# Reading a minibinder's interface with GreA, substitution by substitution

The surface this binder covers has two parts. One is a helical face rich in arginines, and the other is a region of strands and loops with a hydrophobic patch and a proline-containing turn. The target is the transcription elongation factor GreA from an unclassified Chloroflexota bacterium, possibly just one domain of it.

Target sequence: MTAELDELTRVKRPEVVARIKTAREHGDLKENAEYHAAREEQSFLEGRVQALEDRIRRAVVADETATGRVLIGSTVKVETGGDEVTYTIVGSAEANPAAGRLSSASPVGAALLGALPGAEVEVRTPRGPVRYRVLAVD

The starting design is a 66-residue minibinder with four helices: PSVRAVLDAVEKNWALGDKAGAKRVLWRFIRENGITGRLSREELEDALYYEEELAEFFRRVERAAQ

This is the structural model for those sequences.
Amino acid sequence: MTAELDELTRVKRPEVVARIKTAREHGDLKENAEYHAAREEQSFLEGRVQALEDRIRRAVVADETATGRVLIGSTVKVETGGDEVTYTIVGSAEANPAAGRLSSASPVGAALLGALPGAEVEVRTPRGPVRYRVLAVD
Amino acid sequence: PSVRAVLDAVEKNWALGDKAGAKRVLWRFIRENGITGRLSREELEDALYYEEELAEFFRRVERAAQ
Repeated sequence: MTAELDELTRVKRPEVVARIKTAREHGDLKENAEYHAAREEQSFLEGRVQALEDRIRRAVVADETATGRVLIGSTVKVETGGDEVTYTIVGSAEANPAAGRLSSASPVGAALLGALPGAEVEVRTPRGPVRYRVLAVD
Repeated sequence: PSVRAVLDAVEKNWALGDKAGAKRVLWRFIRENGITGRLSREELEDALYYEEELAEFFRRVERAAQ
């Protein structure tokens, strides 16, 4: 299960991104067809990744040995930029960032997984790193 | 709103996993500022999957908005 997720994200995703980038560089009708095919493959890939993440979420909820750490299902209070914010880490299908429910696959959600209270995590964003400090884990 | 403020909002949405919100906010800005001819909606959709690609797209938006 995690091996397939690793393959999809570490191997297949970079391959699809490269195909999309190459198709865009040509910029004609011929390359538009290749572009659309690569986009469709990307959509399938990301859908499969989401499904596997959801399955992992169910398995993790059943594992009580991870007590105290941020898991899928955890409610986490963090400090970032001087503000306190509370998030609930969920699978992709249950995600609603506007309501504070973050996918475990999101940049912030992924960075928080496994953290303990007191930990500081750094999230890479397009314009630089952003720090989150874990204040409490439900 | 300034391009900086818009990109800050887009980045926050993206980091929280809200790619659709990030796309909506950024593309609305692009359309309202008349720079759609220099930027592709499809390229934005592709860029939203990966941090490095989105960073490059942001730089293009900043340049186009000047």

All structures and binding effects here are computed predictions, not measurements. Substitutions always refer to the binder, and each trial is made on the best design so far.

## Trial 1: Ala20 to Pro

Ala20, in helix 2, has no lasting contact with GreA. When Pro is introduced here, predicted binding is left essentially unchanged.

Pro20 makes no lasting contact either. Proline often disrupts helices, but it is probably tolerated this close to the start of one. The design keeps Ala20.

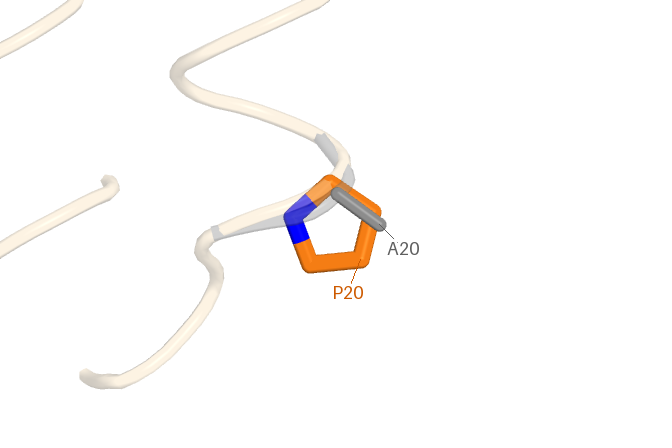
Ala20 to Pro, with the old side chain gray and the new one orange; target residues, blue in these close-ups, are too distant to appear here. Throughout, dashed lines are the polar contacts of just the one model drawn; only those that persist from model to model count as bonds in the text.

## Trial 2: Leu7 to Trp

Leu7, in helix 1, rests against target Arg127. Compared with the best design so far, the binder carrying Trp shows a loss of predicted affinity.

Trp7 still lies against Arg127 and gains no other partner. The contacts alone don't explain the loss, though the rigid indole may fit this space less well than leucine. Leu7 stays.

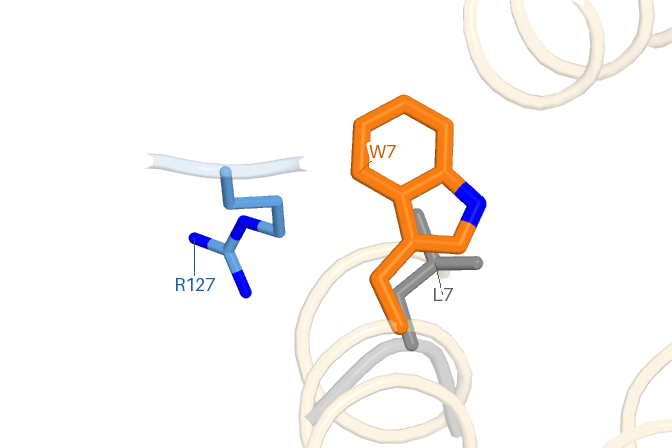
Leu7 to Trp, beside target Arg127.

## Trial 3: Arg4 to Leu, Leu16 to Asn, Asp46 to Met

In helix 1, Arg4 sits near the like charge of target Arg127, and Leu16 nestles against target Tyr87, Leu102 and Val108. Asp46, in helix 3, forms salt bridges with target Arg24 and Arg39, hydrogen-bonds to Tyr35 and touches Ile20. For this variant, we'd expect binding to be far weaker than that of the best design so far.

The binder can no longer be placed reliably. Asn brings a polar amide to a hydrophobic patch and Met cannot form salt bridges, so either could be responsible. None of the three is kept.

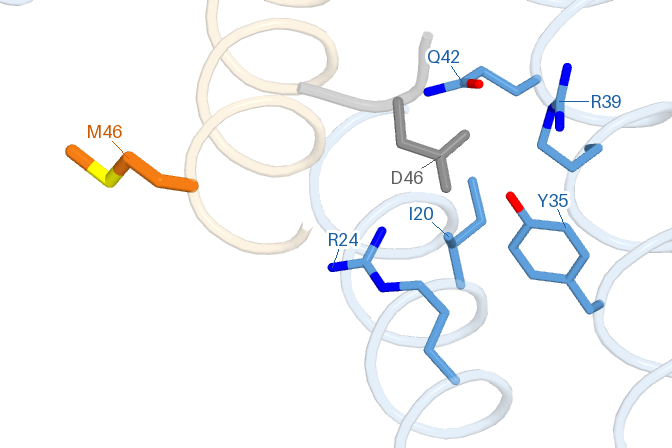
Asp46 to Met, overlaid on the earlier pose, with target Ile20, Arg24, Tyr35, Arg39 and Gln42.

## Trial 4: Leu16 to Ala

This time Leu16, the partner of target Tyr87, Leu102 and Val108, changes alone. With Ala introduced, predicted binding is drastically weakened.

No dependable binding mode remains. Alanine is nonpolar and comfortable in a helix, so the likely problem is size: a methyl group cannot cover the patch as leucine does. This points to Leu16 as an anchor, and it stays.

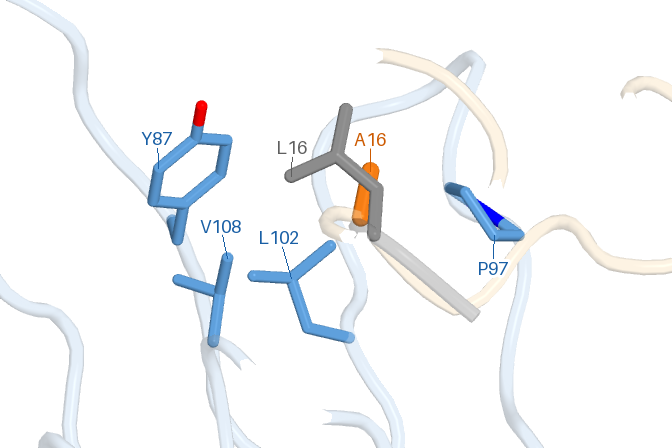
Leu16 to Ala, overlaid on the earlier pose, with target Tyr87, Pro97, Leu102 and Val108.

## Trial 5: Glu42 to Ile

Glu42, in helix 3, only grazes target Tyr35 and Arg39. The binder carrying Ile shows about the same predicted affinity as the best design so far.

Ile42 settles against target Arg24 and Tyr35, while binder Tyr49 loses its contact with target Glu46. The gain and the loss may simply cancel. Glu42 is retained.

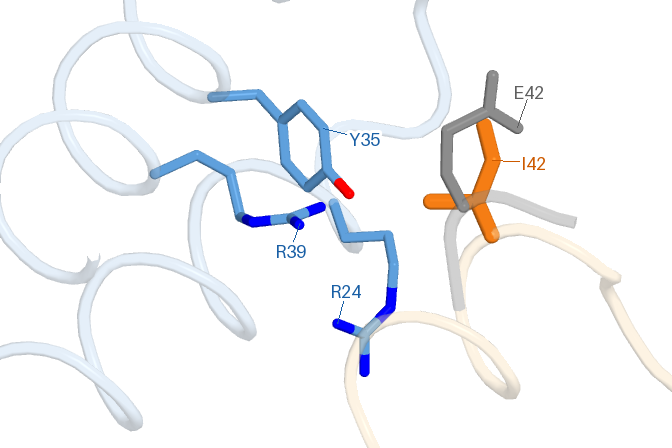
Glu42 to Ile, near target Arg24, Tyr35 and Arg39.

## Trial 6: Leu16 to Tyr, Asp18 to Thr, Tyr50 to Lys

Leu16 covers the hydrophobic patch, and Asp18, in the following loop, touches target Pro97. Tyr50, between helices 3 and 4, leans on target Arg13 and Val17. We'd expect this variant to bind much more weakly than the best design so far.

Its position on GreA is uncertain. Tyr may be too bulky for the patch, and Lys may put a positive charge beside Arg13, but these effects can't be separated. All three substitutions are dropped.

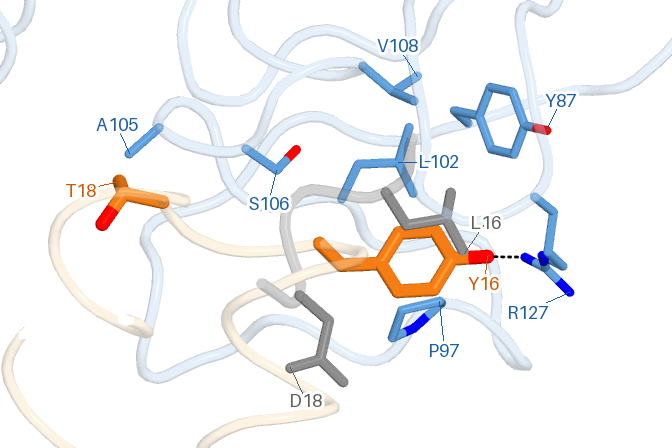
Leu16 to Tyr and Asp18 to Thr, with target residues including Tyr87, Pro97, Leu102 and Val108.

## Trial 7: Leu16 to Tyr, Tyr50 to His, Ala55 to Ile

Leu16 and Tyr50 have the partners just described, and Ala55, in helix 4, sits against target Pro126. When these three substitutions go in, predicted binding is severely weakened.

Again there is no trustworthy complex to inspect. Tyr16 is shared with the previous trial and is a natural suspect, but both trials also remove Tyr50, and Ile55 could crowd Pro126. Nothing is carried forward.

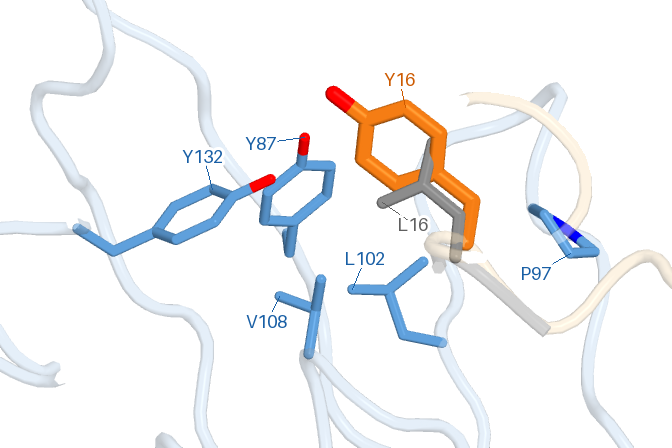
Leu16 to Tyr, overlaid on the earlier pose, with target Tyr87, Pro97, Leu102, Val108 and Tyr132.

## Trial 8: Val10 to Thr

Val10, in helix 1, has no persistent contact with the target. Compared with the best design so far, the binder carrying Thr shows a gain in predicted affinity.

Thr10 has no persistent contact either, so the contacts don't explain the gain. Exchanging a methyl for a hydroxyl might subtly change how helix 1 sits within the binder. This becomes the best design so far.

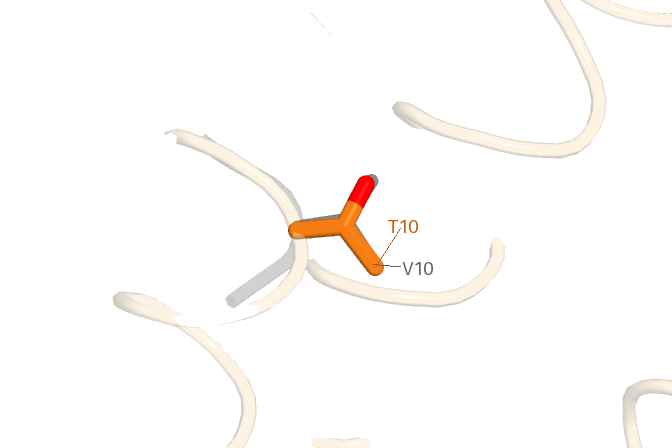
Val10 to Thr, with no target residue close enough to draw.

## Trial 9: Glu11 to Thr

Glu11, in helix 1, lies along target Thr125, Pro126 and Arg127, hydrogen-bonding to Thr125 and to the backbone of Arg127. For the Thr variant, we'd expect binding to be stronger than that of the best design so far.

Thr11 gives up those hydrogen bonds and the Pro126 contact, yet still touches Thr125 and Arg127. Meanwhile binder Glu62, in helix 4, gains a salt bridge with Arg127. A shorter side chain may let this target turn settle more comfortably, and it avoids the cost of stripping water from a carboxylate. Thr11 joins Thr10 in the design.

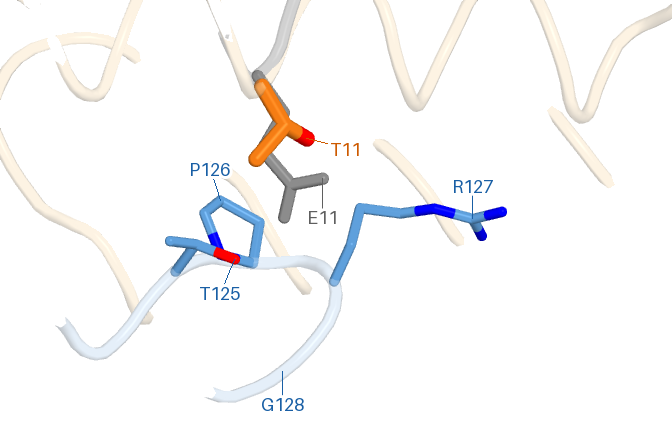
Glu11 to Thr, beside target Thr125, Pro126, Arg127 and Gly128.

## Trial 10: Leu7 to Ile, Leu16 to Lys, Glu42 to Met

Leu7 contacts target Arg127, Leu16 occupies the hydrophobic patch, and Glu42 just brushes target Tyr35. With this set introduced, predicted binding is greatly weakened.

The model gives no reliable placement. Lys16 is the likeliest cause, since it brings a charge to nonpolar surroundings and replacing Leu16 alone was already costly. Ile7 and Met42 can't be judged separately, and all three are discarded.

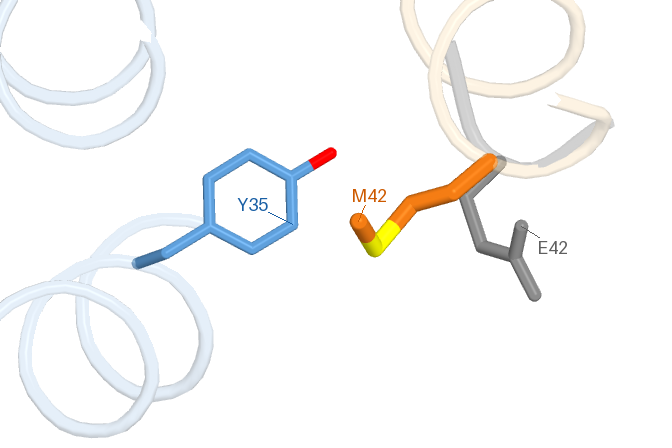
Glu42 to Met, overlaid on the earlier pose, with target Tyr35.

## Trial 11: Asp8 to Glu, Glu42 to Ala, Glu53 to Arg

Asp8, in helix 1, forms a salt bridge with target Arg127, and Glu53, in helix 4, forms one with target Lys21. Glu42 has only its faint contact with target Tyr35. The binder carrying these substitutions shows a large loss of predicted affinity against the best design so far.

No clear docking arrangement emerges. Arg53 could turn attraction to Lys21 into repulsion, and the longer Glu8 could misalign its salt bridge. The variant is also less acidic against a basic surface. The cause remains unresolved, and none is kept.

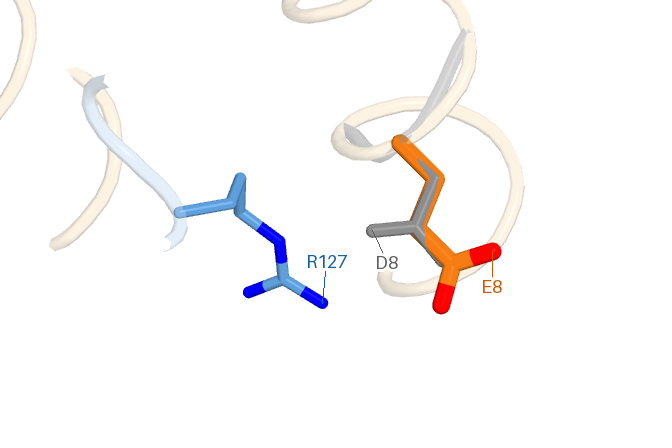
Asp8 to Glu, overlaid on the earlier pose, with target Arg127.

## Trial 12: Arg4 to Glu

Arg4 holds its positive charge close to target Arg127. For the Glu variant, we'd expect binding to be on par with the best design so far.

Glu4 removes that like-charge pairing but hardly reaches Arg127, and binder Arg60 now approaches target Arg24. One unfavorable pairing may have been traded for another. Arg4 remains.

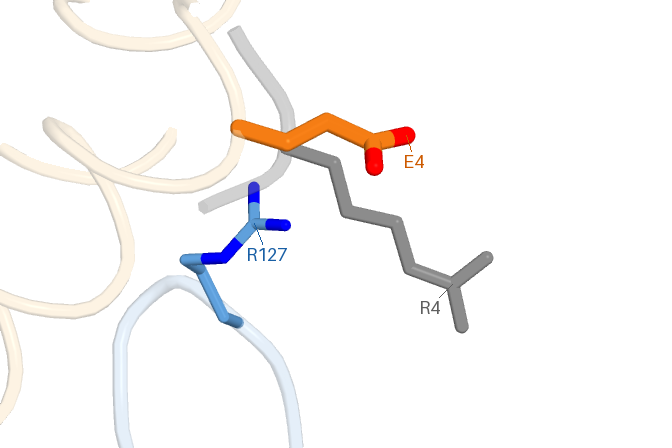
Arg4 to Glu, near target Arg127.

## Trial 13: Lys23 to Gln

Lys23, in helix 2, has no regular partner on GreA. When Gln is introduced, predicted binding stays essentially where it was.

Gln23 finds no partner either. Both residues are polar and suit a helix, and this charge seems to matter little to the interface. Lys23 is kept.

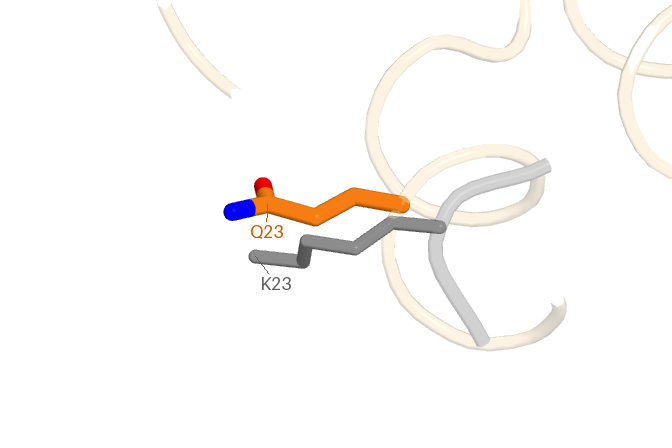
Lys23 to Gln, with no target residue within drawing distance.

## Trial 14: Arg4 to Lys, Gly17 to Ile, Glu51 to Trp

Arg4 is near target Arg127, and the loop residue Gly17 lightly touches target Pro97, Ser106 and Pro107. Glu51, in helix 4, runs along target Arg124, Thr125 and Pro126. Compared with the best design so far, this binder shows a steep loss of predicted affinity.

Where it would sit is unclear. Lys preserves the charge at position 4, so the other two are likelier causes. Glycine may permit a backbone turn next to Leu16 that isoleucine cannot adopt, and Trp51 may crowd the target. All three are set aside.

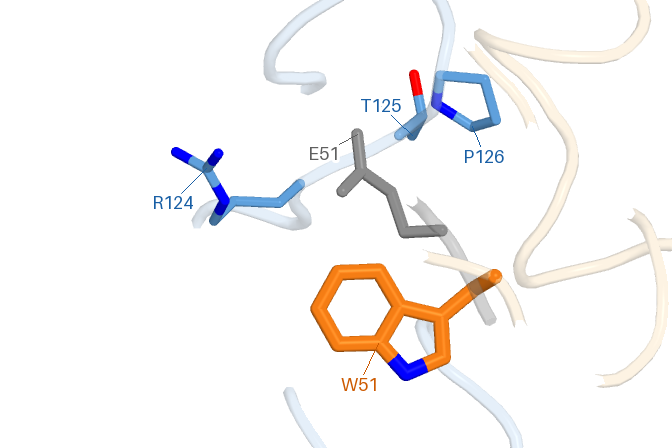
Glu51 to Trp, overlaid on the earlier pose, with target Arg124, Thr125 and Pro126.

## Trial 15: Arg31 to Glu

Arg31, in helix 2, makes no sustained contact with the target. We'd expect the Glu variant to bind about as well as the best design so far.

Glu31 also stays clear of GreA. Even a charge reversal seems to matter little this far from the interface. Arg31 stays.

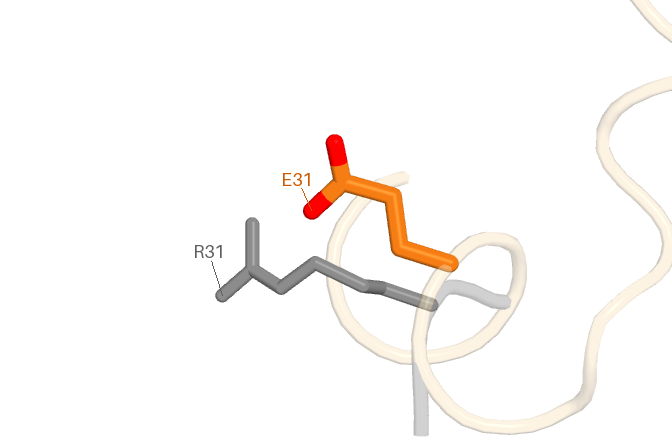
Arg31 to Glu, with no target residue near enough to show.

## Trial 16: Arg4 to Glu, Ile35 to Leu, Glu62 to Arg

Arg4 and Glu62 both lie near target Arg127, the first as a like charge and the second in a salt bridge. Ile35, in the loop after helix 2, has no lasting target contact. When all three substitutions are introduced, predicted binding is improved.

Glu4 now forms a salt bridge with Arg127, and binder Asp8 adds close packing to its own bridge. Arg62 becomes the like-charge neighbor, while Leu35 stays off the interface. Arg127 may be better held by two acids on the same helix. Glu4 alone made no real difference in trial 12, so the credit goes to the combination, which becomes the best design so far.

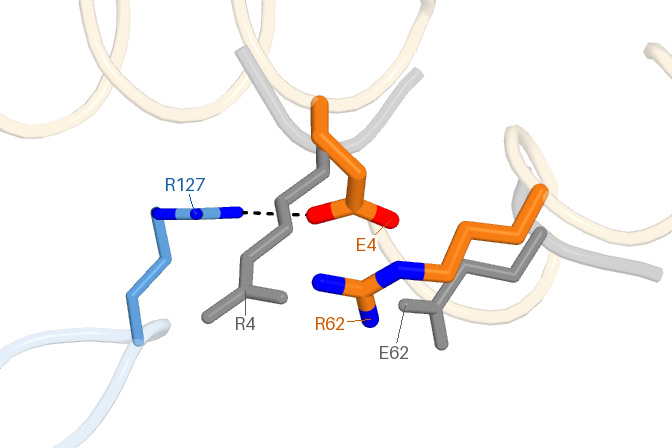
Arg4 to Glu and Glu62 to Arg, around target Arg127.

## Trial 17: Asn33 to Gln

Asn33, in helix 2, has no consistent contact with GreA. The binder carrying Gln shows no appreciable change in predicted affinity from the best design so far.

Gln33 stays off the target too. Binder Glu45 gains a salt bridge with target Arg39, but with no evident benefit. Asn33 is retained.

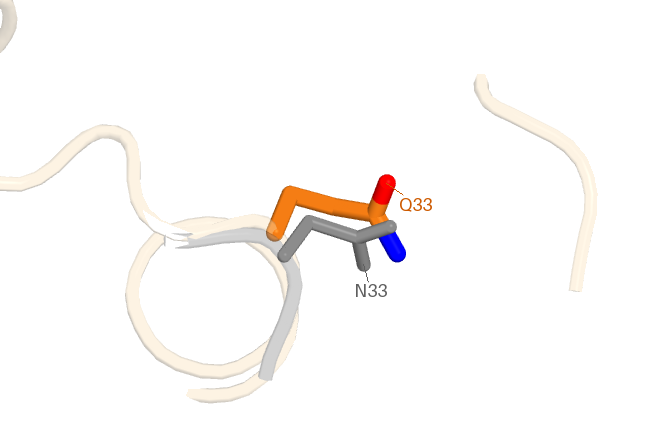
Asn33 to Gln, with no target residue in range.

## The final design and what GreA asks of a binder

The overall best is the design from trial 16, carrying Arg4 to Glu, Val10 to Thr, Glu11 to Thr, Ile35 to Leu and Glu62 to Arg. It is predicted to bind far better than the starting design, with a confidently modelled interface.

Final sequence: PSVEAVLDATTKNWALGDKAGAKRVLWRFIRENGLTGRLSREELEDALYYEEELAEFFRRVRRAAQ

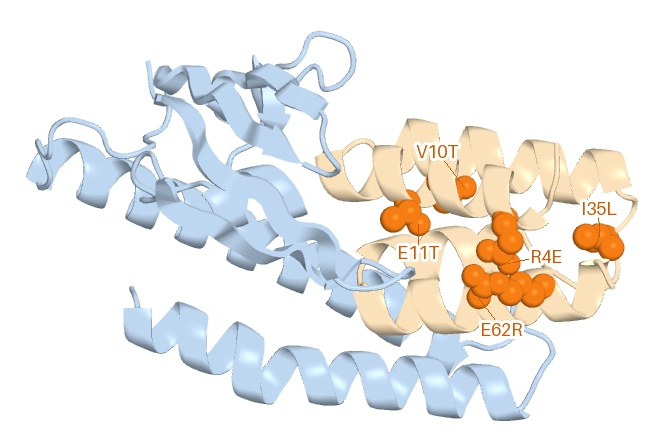
The whole final complex, with the target pale blue, the binder pale orange and the side chains that differ from the start as orange spheres.

The predictions most clearly favor leucine at binder position 16, against target Tyr87, Leu102 and Val108. Every variant that replaced it lost its reliable placement, although only Ala was tested alone. Next door, binder Ala15 makes a backbone hydrogen bond with Val108.

Around target Thr125, Pro126 and Arg127, they favor a close fit with well-placed acids. Binder Trp14, Leu54, Ala55 and Phe58 surround Pro126, while Glu4 and Asp8 pair with Arg127. Leu is preferred to Trp at position 7, and the compact Thr to Glu at position 11. Thr is also favored at position 10, for no reason the contacts reveal.

On the helical face, the modelled interface uses an acid and two aromatics. Binder Asp46 bridges target Arg24 and Arg39, Tyr49 lies against target Gln42 and Glu46, and Tyr50 touches target Arg13 and Val17 while hydrogen-bonding to Gln42 and Glu46. None of these was changed alone, so their individual importance is inferred.

The predictions argue against shrinking Leu16 or putting a bulky ring at position 7. More tentatively, they discourage polar or aromatic residues at 16, added bulk at 17, 51 and 55, and loss of the acids at 46 and 53. The single substitutions tried in helix 2, away from the target, bring little change either way.